# Designing a minibinder for a Saprospiraceae DUF5063 protein

The target is a DUF5063 domain-containing protein from Saprospiraceae.

Target sequence: MNTQFKEISAADYQLLVEAIPLIAILIAGADNEIDLKEKTWAEKIVKIRSYHNHFDLKSYYKDVDLQYAELFEKGMAELPVSAEERCSVISNKLSQLNPILRKLPMRTSSQLYTSFLAYAEQIARSSGGILRMMSVSKEETVWIGLPMIDPIFYDDFEEEE

Starting binder: HLTEEEKKEMKEFEKEIKKEFKALGEAIKKRLKNGDTVASILKEAGALLSLAYEASEAAKGAKDEGDFEMFKFIAEAYEELLENMKAAQ

Backbone model:
């Protein structure tokens, strides 16, 4: 396990790993049906990040990549069929990350939060094709900002004493 | 450790994303010629530009890990995208 996660339990780390497939389902399934293109992009972005040279979270995304397909299918089988109920359940699950993110070093938590936001937006942008690169669906607009996760920003003038 | 099916799926994804990045580059070039600011373009295109960059870095990582040629076409599409953006300025 990467030393940047040494301050949390294995159970907490597993919840962070599970967050990525949940975000994928939240965004790709925001309007009831999961588009095959969005599903494919969500999976392949994880794999891209698992090979991302010099990326501080590379090993985390390798752990995500190893479990992604299984966790995505589990979510699709166990989560509500209705998009409204499904997004509500996922939102509650993702809010449980907040105490975990607060245990991590600020830089690590900020990197995770930023990577979650980028992931959600990349999926949302993939669904309309590049011909409508400015288009994010109405349903996805509600969730793309991950409102259930407290914002975490890293500042060079951070006062740690 | 990619399976044959994973290799096939990644190859199809690379074809798709290369097409999308080419279209993105053309859209950015058109907006720059119309006088749109770089800031306004990045506000709307930033997520996909970031993905293009990530894929370019992943190609380097895949080579280092012995998964040769994975992401290669995406990395090439990223360089074309950068060239299109420079040429439009």
């Amino acid at each position: 396990m990467n030393t940047q996660f040494k301050e949390i339990s294995a159970a907490d780390y597993q919840l962070l790993v599970e967050a990525i497939p949940l975000i994928a389902i939240l965004i790709a399934g925001a309007d009831n049906e999961i588009d095959l293109k969005e599903k494919t992009w969500a999976e392949k972005i994880v794999k891209i990040r698992s090979y991302h040279n010099h990326f501080d979270l590379k090993s985390y995304y390798k752990d995500v990549d190893l479990q992604y397909a299984e966790l995505f299918e589990k979510g699709m089988a166990e989560l509500p069929v209705s998009a409204e109920e499904r997004c509500s359940v996922i939102s509650n699950k993702l809010s449980q990350l907040n105490p975990i993110l607060r245990k991590l070093p600020m830089r690590t938590s900020s990197q995770l939060y930023t990577s979650f936001l980028a992931y959600a937006e990349q999926i949302a942008r993939s669904s309309g094709g590049i011909l409508r690169m400015m288009s994010v669906s109405k349903e996805e607009t509600v969730w793309i900002g991950l409102p259930m996760i407290d914002p975490i920003f890293y500042d060079d003038f951070e006062e740690e004493e | 450790h990619l399976t044959e099916e994973e290799k096939k799926e990644m190859k199809e994804f690379e074809k798709e994303i290369k097409k999308e990045f080419k279209a993105l580059g053309e859209a950015i070039k058109k907006r720059l010629k119309n006088g749109d600011t770089v800031a306004s373009i990045l506000k709307e295109a930033g997520a996909l530009l970031s993905l293009a960059y990530e894929a370019s870095e992943a190609a380097k990582g895949a080579k280092d890990e012995g998964d040769f040629e994975m992401f290669k076409f995406i990395a090439e599409a990223y360089e074309e995208l950068l060239e299109n953006m420079k040429a439009a300025q």

Every structure and binding effect described here is computed, not measured.

## Around the target's Arg125 and Ile130

Problem: What does L48Q, in the binder's second helix, do to the starting design?

Solution: Predicted binding is much weaker, so the starting design remains the parent, the best so far. Binder Leu48 rests against target Arg125 and Ile130, whereas the glutamine design cannot be placed reliably. A polar amide probably suits this partly greasy surface poorly.

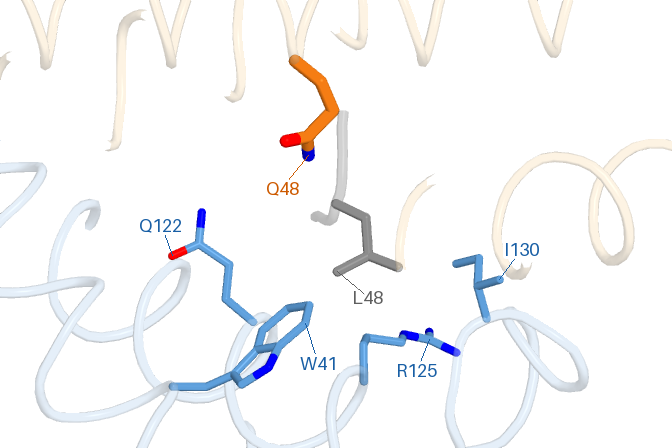
L48Q overlaid on the parent's pose, with the old side chain gray, the new one orange, and target Trp41, Gln122, Arg125 and Ile130 blue. These views use one predicted model apiece and draw its polar contacts as dashes; a bond that most other predictions lack is treated as absent in the text.

Problem: How does A27L, in the first helix, fare?

Solution: Predicted binding is improved, and this design becomes the parent. Binder Ala27 only grazes target Met133, while leucine brushes Ile130 as well. Extra hydrophobic reach may help, though both contacts are light.

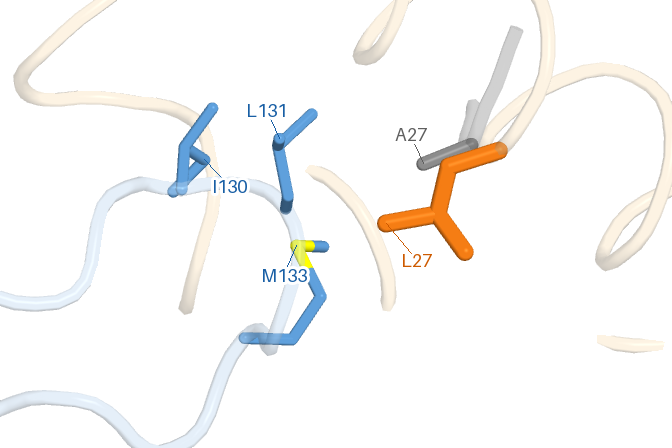
A27L with target Ile130, Leu131 and Met133.

## Along the target's Trp41 to Lys62

Problem: What follows from A23E+K43R+E65L?

Solution: The combination is predicted to be strongly deleterious. In the binder's first helix, Glu23 gains a contact with target Leu131. In the second, Arg43 keeps lysine's faint contact with target Arg125 but not Glu121, and Leu65 stays against target Tyr51 while forfeiting salt bridges to Lys58 and Lys62. Those lost charge pairs may matter, but no mutation is tested alone.

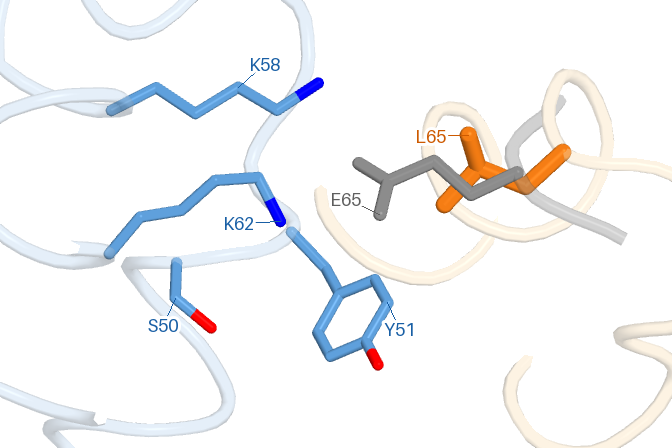
E65L with target Ser50, Tyr51, Lys58 and Lys62.

Problem: How does A45Y+D64E+E79I compare with the parent?

Solution: Predicted binding is stronger, and all three mutations are carried forward. In the binder's second helix, Tyr45 lies against target Met134, where alanine only skimmed Ile130, and Glu64 preserves aspartate's hydrogen bond to target Asn53. Position 79, in the third helix, has no lasting contact either way. Elsewhere, binder Ala47 loses its packing against target Gln122, and binder Glu65 its bridge to Lys62. The gain cannot be assigned to one mutation.

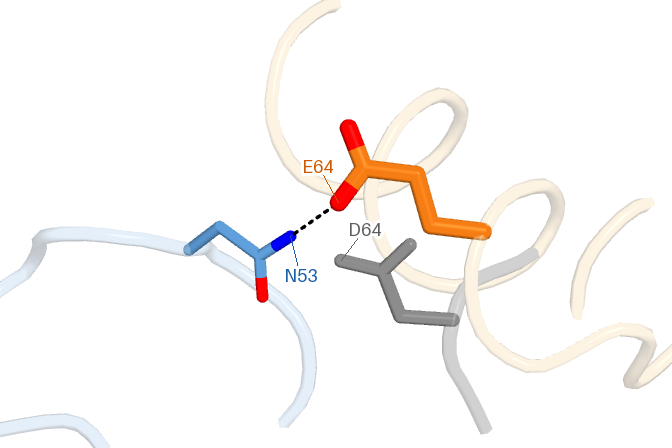
D64E with target Asn53.

Problem: What is the effect of E54Q+E80I?

Solution: Predicted binding is reduced. Binder Glu54, in the second helix, forms a salt bridge with target Arg49 and a hydrogen bond with Gln122. Binder Glu80, in the third, does likewise with target Lys44 and Trp41. Their replacements make only glancing contacts, which suggests that at least one of these basic target residues favors an acidic partner.

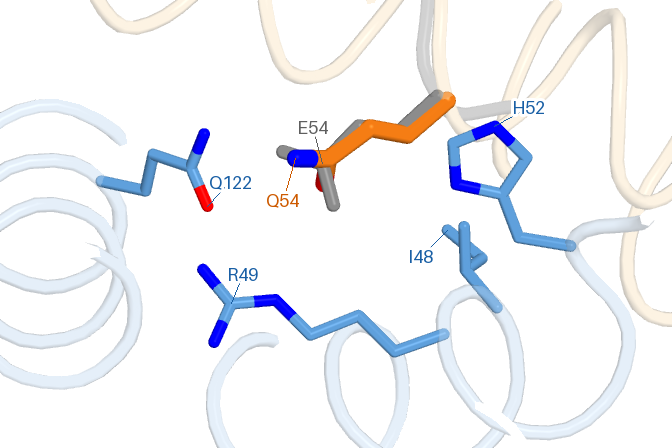
E54Q with target Ile48, Arg49, His52 and Gln122.

Problem: What happens with two new aspartates, Y53D+L81D?

Solution: The pair is predicted to be neutral, and the parent stays. Binder position 53 gives up only a marginal contact with target His52. In the binder's third helix, Asp81 sits against target Trp41 as leucine did, so that contact apparently does not require a hydrophobic side chain.

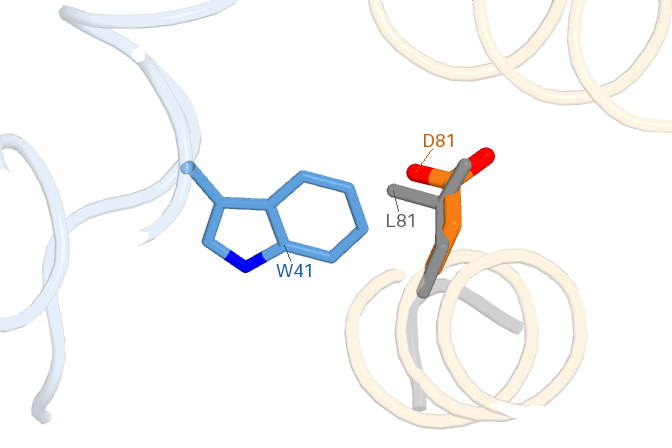
L81D with target Trp41.

Problem: How does E65L+D67N, which removes two charges, turn out?

Solution: Predicted binding is essentially unchanged, and neither mutation is kept. Binder Leu65 loses the bridge to target Lys58 but still meets Tyr51. In the adjoining binder loop, Asn67 hydrogen-bonds to that tyrosine just as aspartate did. The Lys58 bridge therefore seems dispensable in this parent.

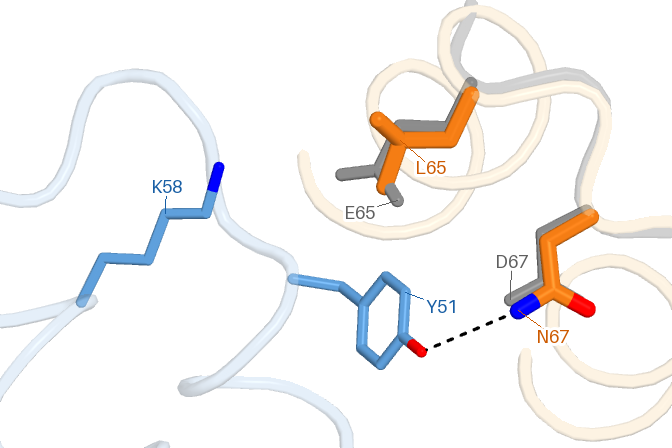
E65L+D67N with target Tyr51 and Lys58.

## The binder's first and second helices

Problem: What comes of I28L+A59L, one mutation in each helix?

Solution: The design is superior by the score and becomes the parent. Neither position steadily touches the target, before or after. Elsewhere, binder Asp67 now nestles against target Tyr51, and binder Met70 against target Lys47. Altered packing within the binder could be responsible, but the mutated residues' own contacts offer no explanation.

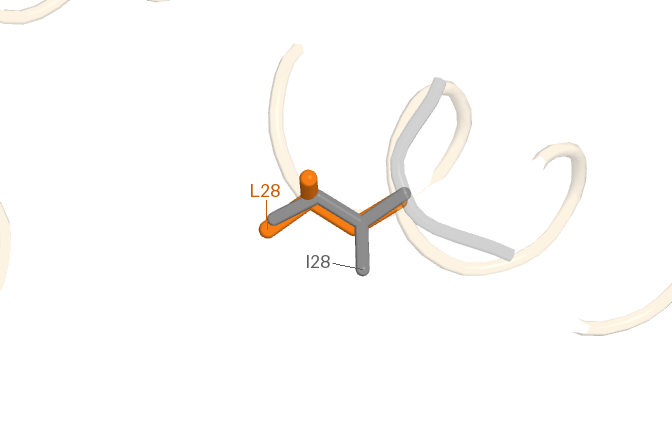
I28L, with no target residue near enough to draw.

Problem: What does E64I do at the end of the second helix?

Solution: Predicted binding is greatly reduced. Isoleucine cannot reproduce binder Glu64's hydrogen bond to target Asn53, and the pose shifts. Binder Leu2, Glu6 and Glu9 pick up contacts with target Tyr51 or Lys47, while binder Tyr45 and Leu48 leave target Met134 and binder Ala47 loses its backbone hydrogen bond to Gln122. The Asn53 bond may help hold the helix in register.

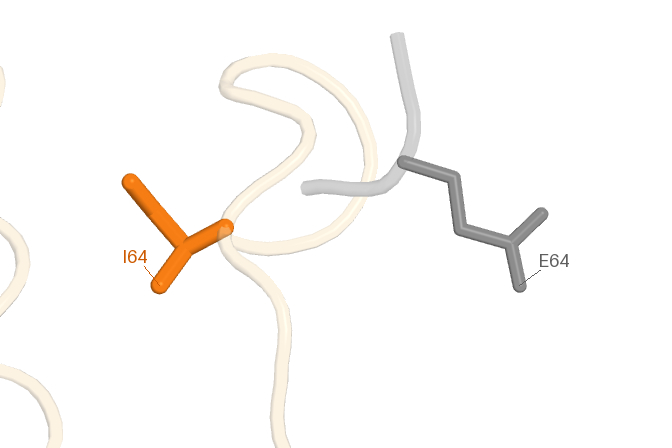
E64I, with the parent overlaid on the new pose and no target residue near enough to draw.

Problem: How does A47H+E65M perform?

Solution: These mutations are predicted to be harmful. Binder His47 retains alanine's contact with target Glu121 and its backbone hydrogen bond to Gln122. Binder Met65 stays on target Tyr51 without bridging to Lys58. Since E65L+D67N loses that bridge at no evident cost, histidine's bulk is a possible cause, though the contacts do not show it.

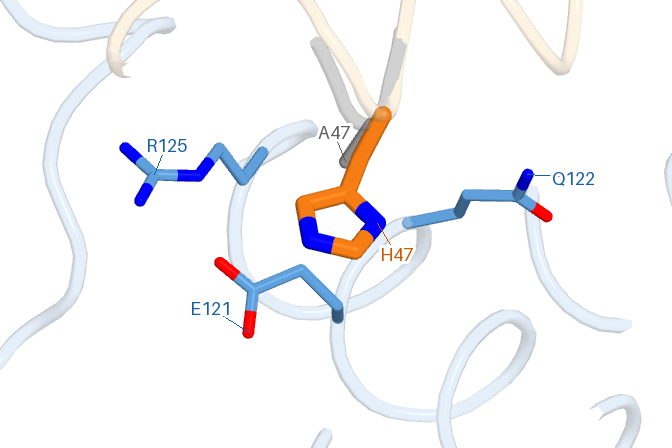
A47H with target Glu121, Gln122 and Arg125.

## Facing the target's Trp41, Gln122 and Met134

Problem: What happens when Y45A restores the starting residue?

Solution: The reversal is predicted to be harmless, though the parent keeps tyrosine. Binder Ala45 also contacts target Met134, so the aromatic ring appears to add little here.

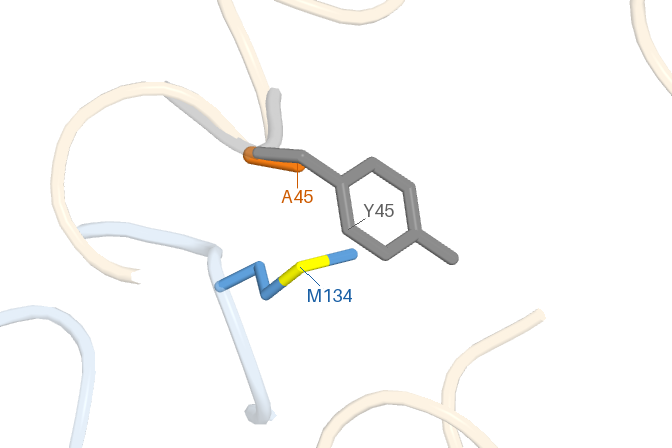
Y45A with target Met134.

Problem: What results from Y45F+L51G+E54N, all in the second helix?

Solution: The design is far inferior by the score. Binder Leu51 fits against target Trp41, Ile45 and Gln122, whereas glycine scarcely reaches Gln122 and may also loosen the helix. Binder Asn54 keeps target His52 but loses the Arg49 salt bridge and Gln122 hydrogen bond. Binder Phe45 leaves target Met134, and binder Asp67, Met70 and Ala88 lose packing too. The changes at 51 and 54 are plausible causes, but cannot be separated.

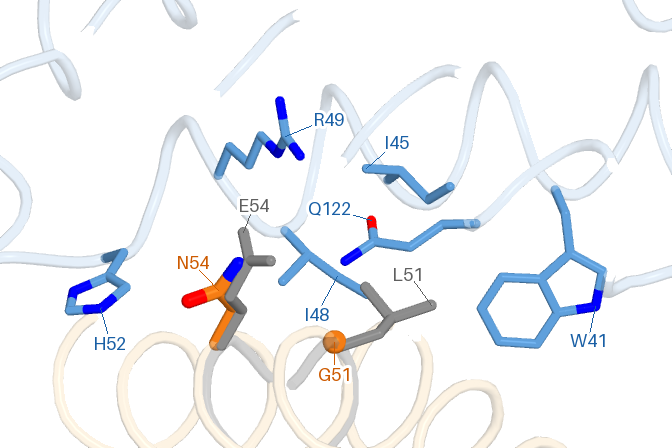
L51G+E54N with target Trp41, Ile45, Ile48, Arg49, His52 and Gln122.

Problem: How does the interface respond to L48W+L81Y+N84L?

Solution: Predicted binding is far weaker. Each binder position keeps its target partners: 48 has Arg125 and Met134, 81 has Trp41, and 84 has Met133. However, hydrogen bonds disappear between binder Ala47 and target Gln122, and between binder Glu80 and target Trp41. The larger rings may nudge the surfaces out of alignment.

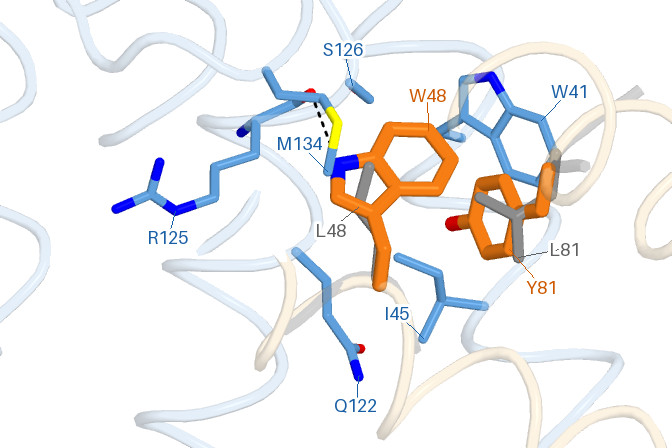
L48W+L81Y with target Trp41, Ile45, Gln122, Arg125, Ser126 and Met134.

Problem: What about L48F+S50V+E65D?

Solution: This set is predicted to be deleterious. Binder Phe48 keeps target Arg125 but trades Met134 for Gln122, which binder Val50, like serine, only brushes. The shorter binder Asp65 loses target Lys58 and hardly reaches Tyr51. Binder Glu54 also loses its bond to target Gln122, and binder Asp67 its packing against Tyr51. Crowding near target Gln122, a looser fit at Tyr51, or both could account for this.

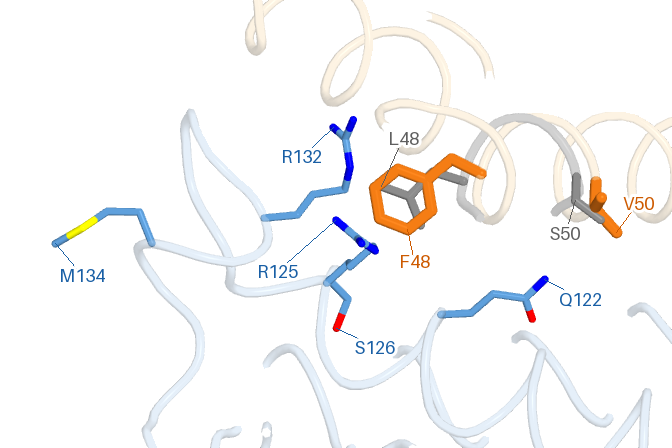
L48F+S50V with target Gln122, Arg125, Ser126, Arg132 and Met134.

Problem: What does Y45F do alone?

Solution: Predicted binding is about the same, and the parent stands. Binder Phe45 lacks tyrosine's steady contact with target Met134, evidently at little cost. This points to L51G, E54N or both as the liability in Y45F+L51G+E54N.

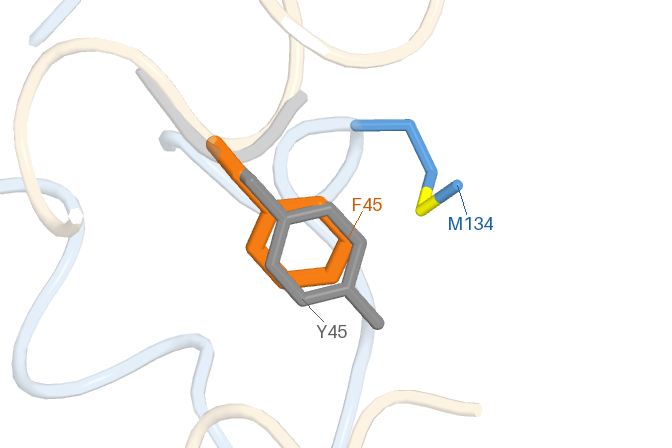
Y45F with target Met134.

Problem: Where does L28I+Y45V+N84E land relative to the parent?

Solution: It is predicted to be neutral and is not adopted. Binder position 28 remains off the interface, and binder Val45 still meets target Met134. Binder Glu84 keeps target Met133 and adds a salt bridge to Lys37. Binder Leu48 and Ala87 gain contacts with target Met133 and Ile130, respectively, but binder Glu80 loses its hydrogen bond to Trp41. Gains and losses may cancel.

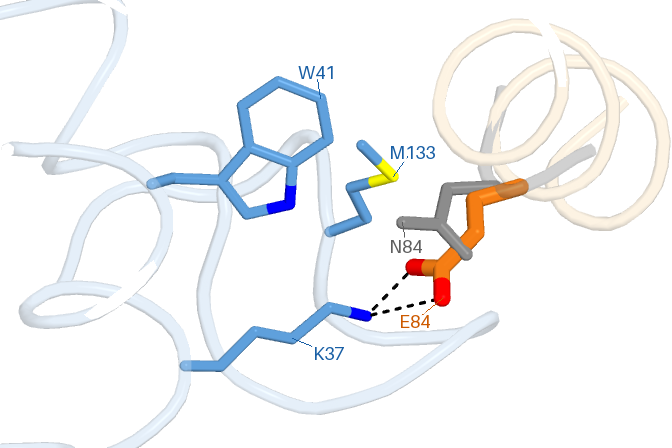
N84E with target Lys37, Trp41 and Met133.

## The whole interface

The best design carries A27L+I28L+A45Y+A59L+D64E+E79I, and its predicted binding is much stronger than that of the start. Its confidently modelled interface rests on the second and third helices, whereas the start relies largely on the first and second.

Final binder: HLTEEEKKEMKEFEKEIKKEFKALGELLKKRLKNGDTVASILKEYGALLSLAYEASEALKGAKEEGDFEMFKFIAEAYIELLENMKAAQ

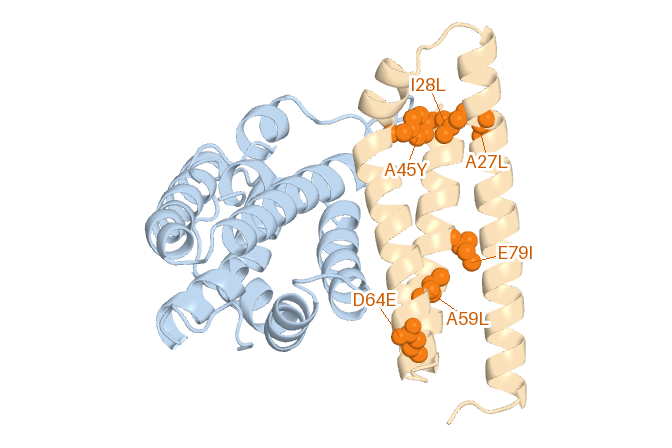
The final complex, with the target pale blue, the binder pale orange and side chains that differ from the start as orange spheres.

The predictions favor medium-sized hydrophobic side chains in the binder's second helix: Leu48 against target Arg125 and Met134, and probably Leu51 against target Trp41, Ile45 and Gln122. In the model, binder Ala55, Ala58, Ala62, Met70 and Ile74 cover target Ile48 and Tyr51, although no mutation tests them.

They also favor a hydrogen-bonding side chain such as glutamate at binder position 64, facing target Asn53. Combined mutations suggest keeping binder Glu54 and Glu80 opposite target Arg49 and Lys44. Binder position 45 accepts small or aromatic residues, and the salt bridge to target Lys58 seems optional.

The clearest binder changes to avoid are glutamine at 48 and isoleucine at 64, each predicted to be very harmful alone. Aromatic residues at 48, histidine at 47, glycine at 51 and neutral amides at 54 also look unfavorable, though each is tested only alongside other mutations.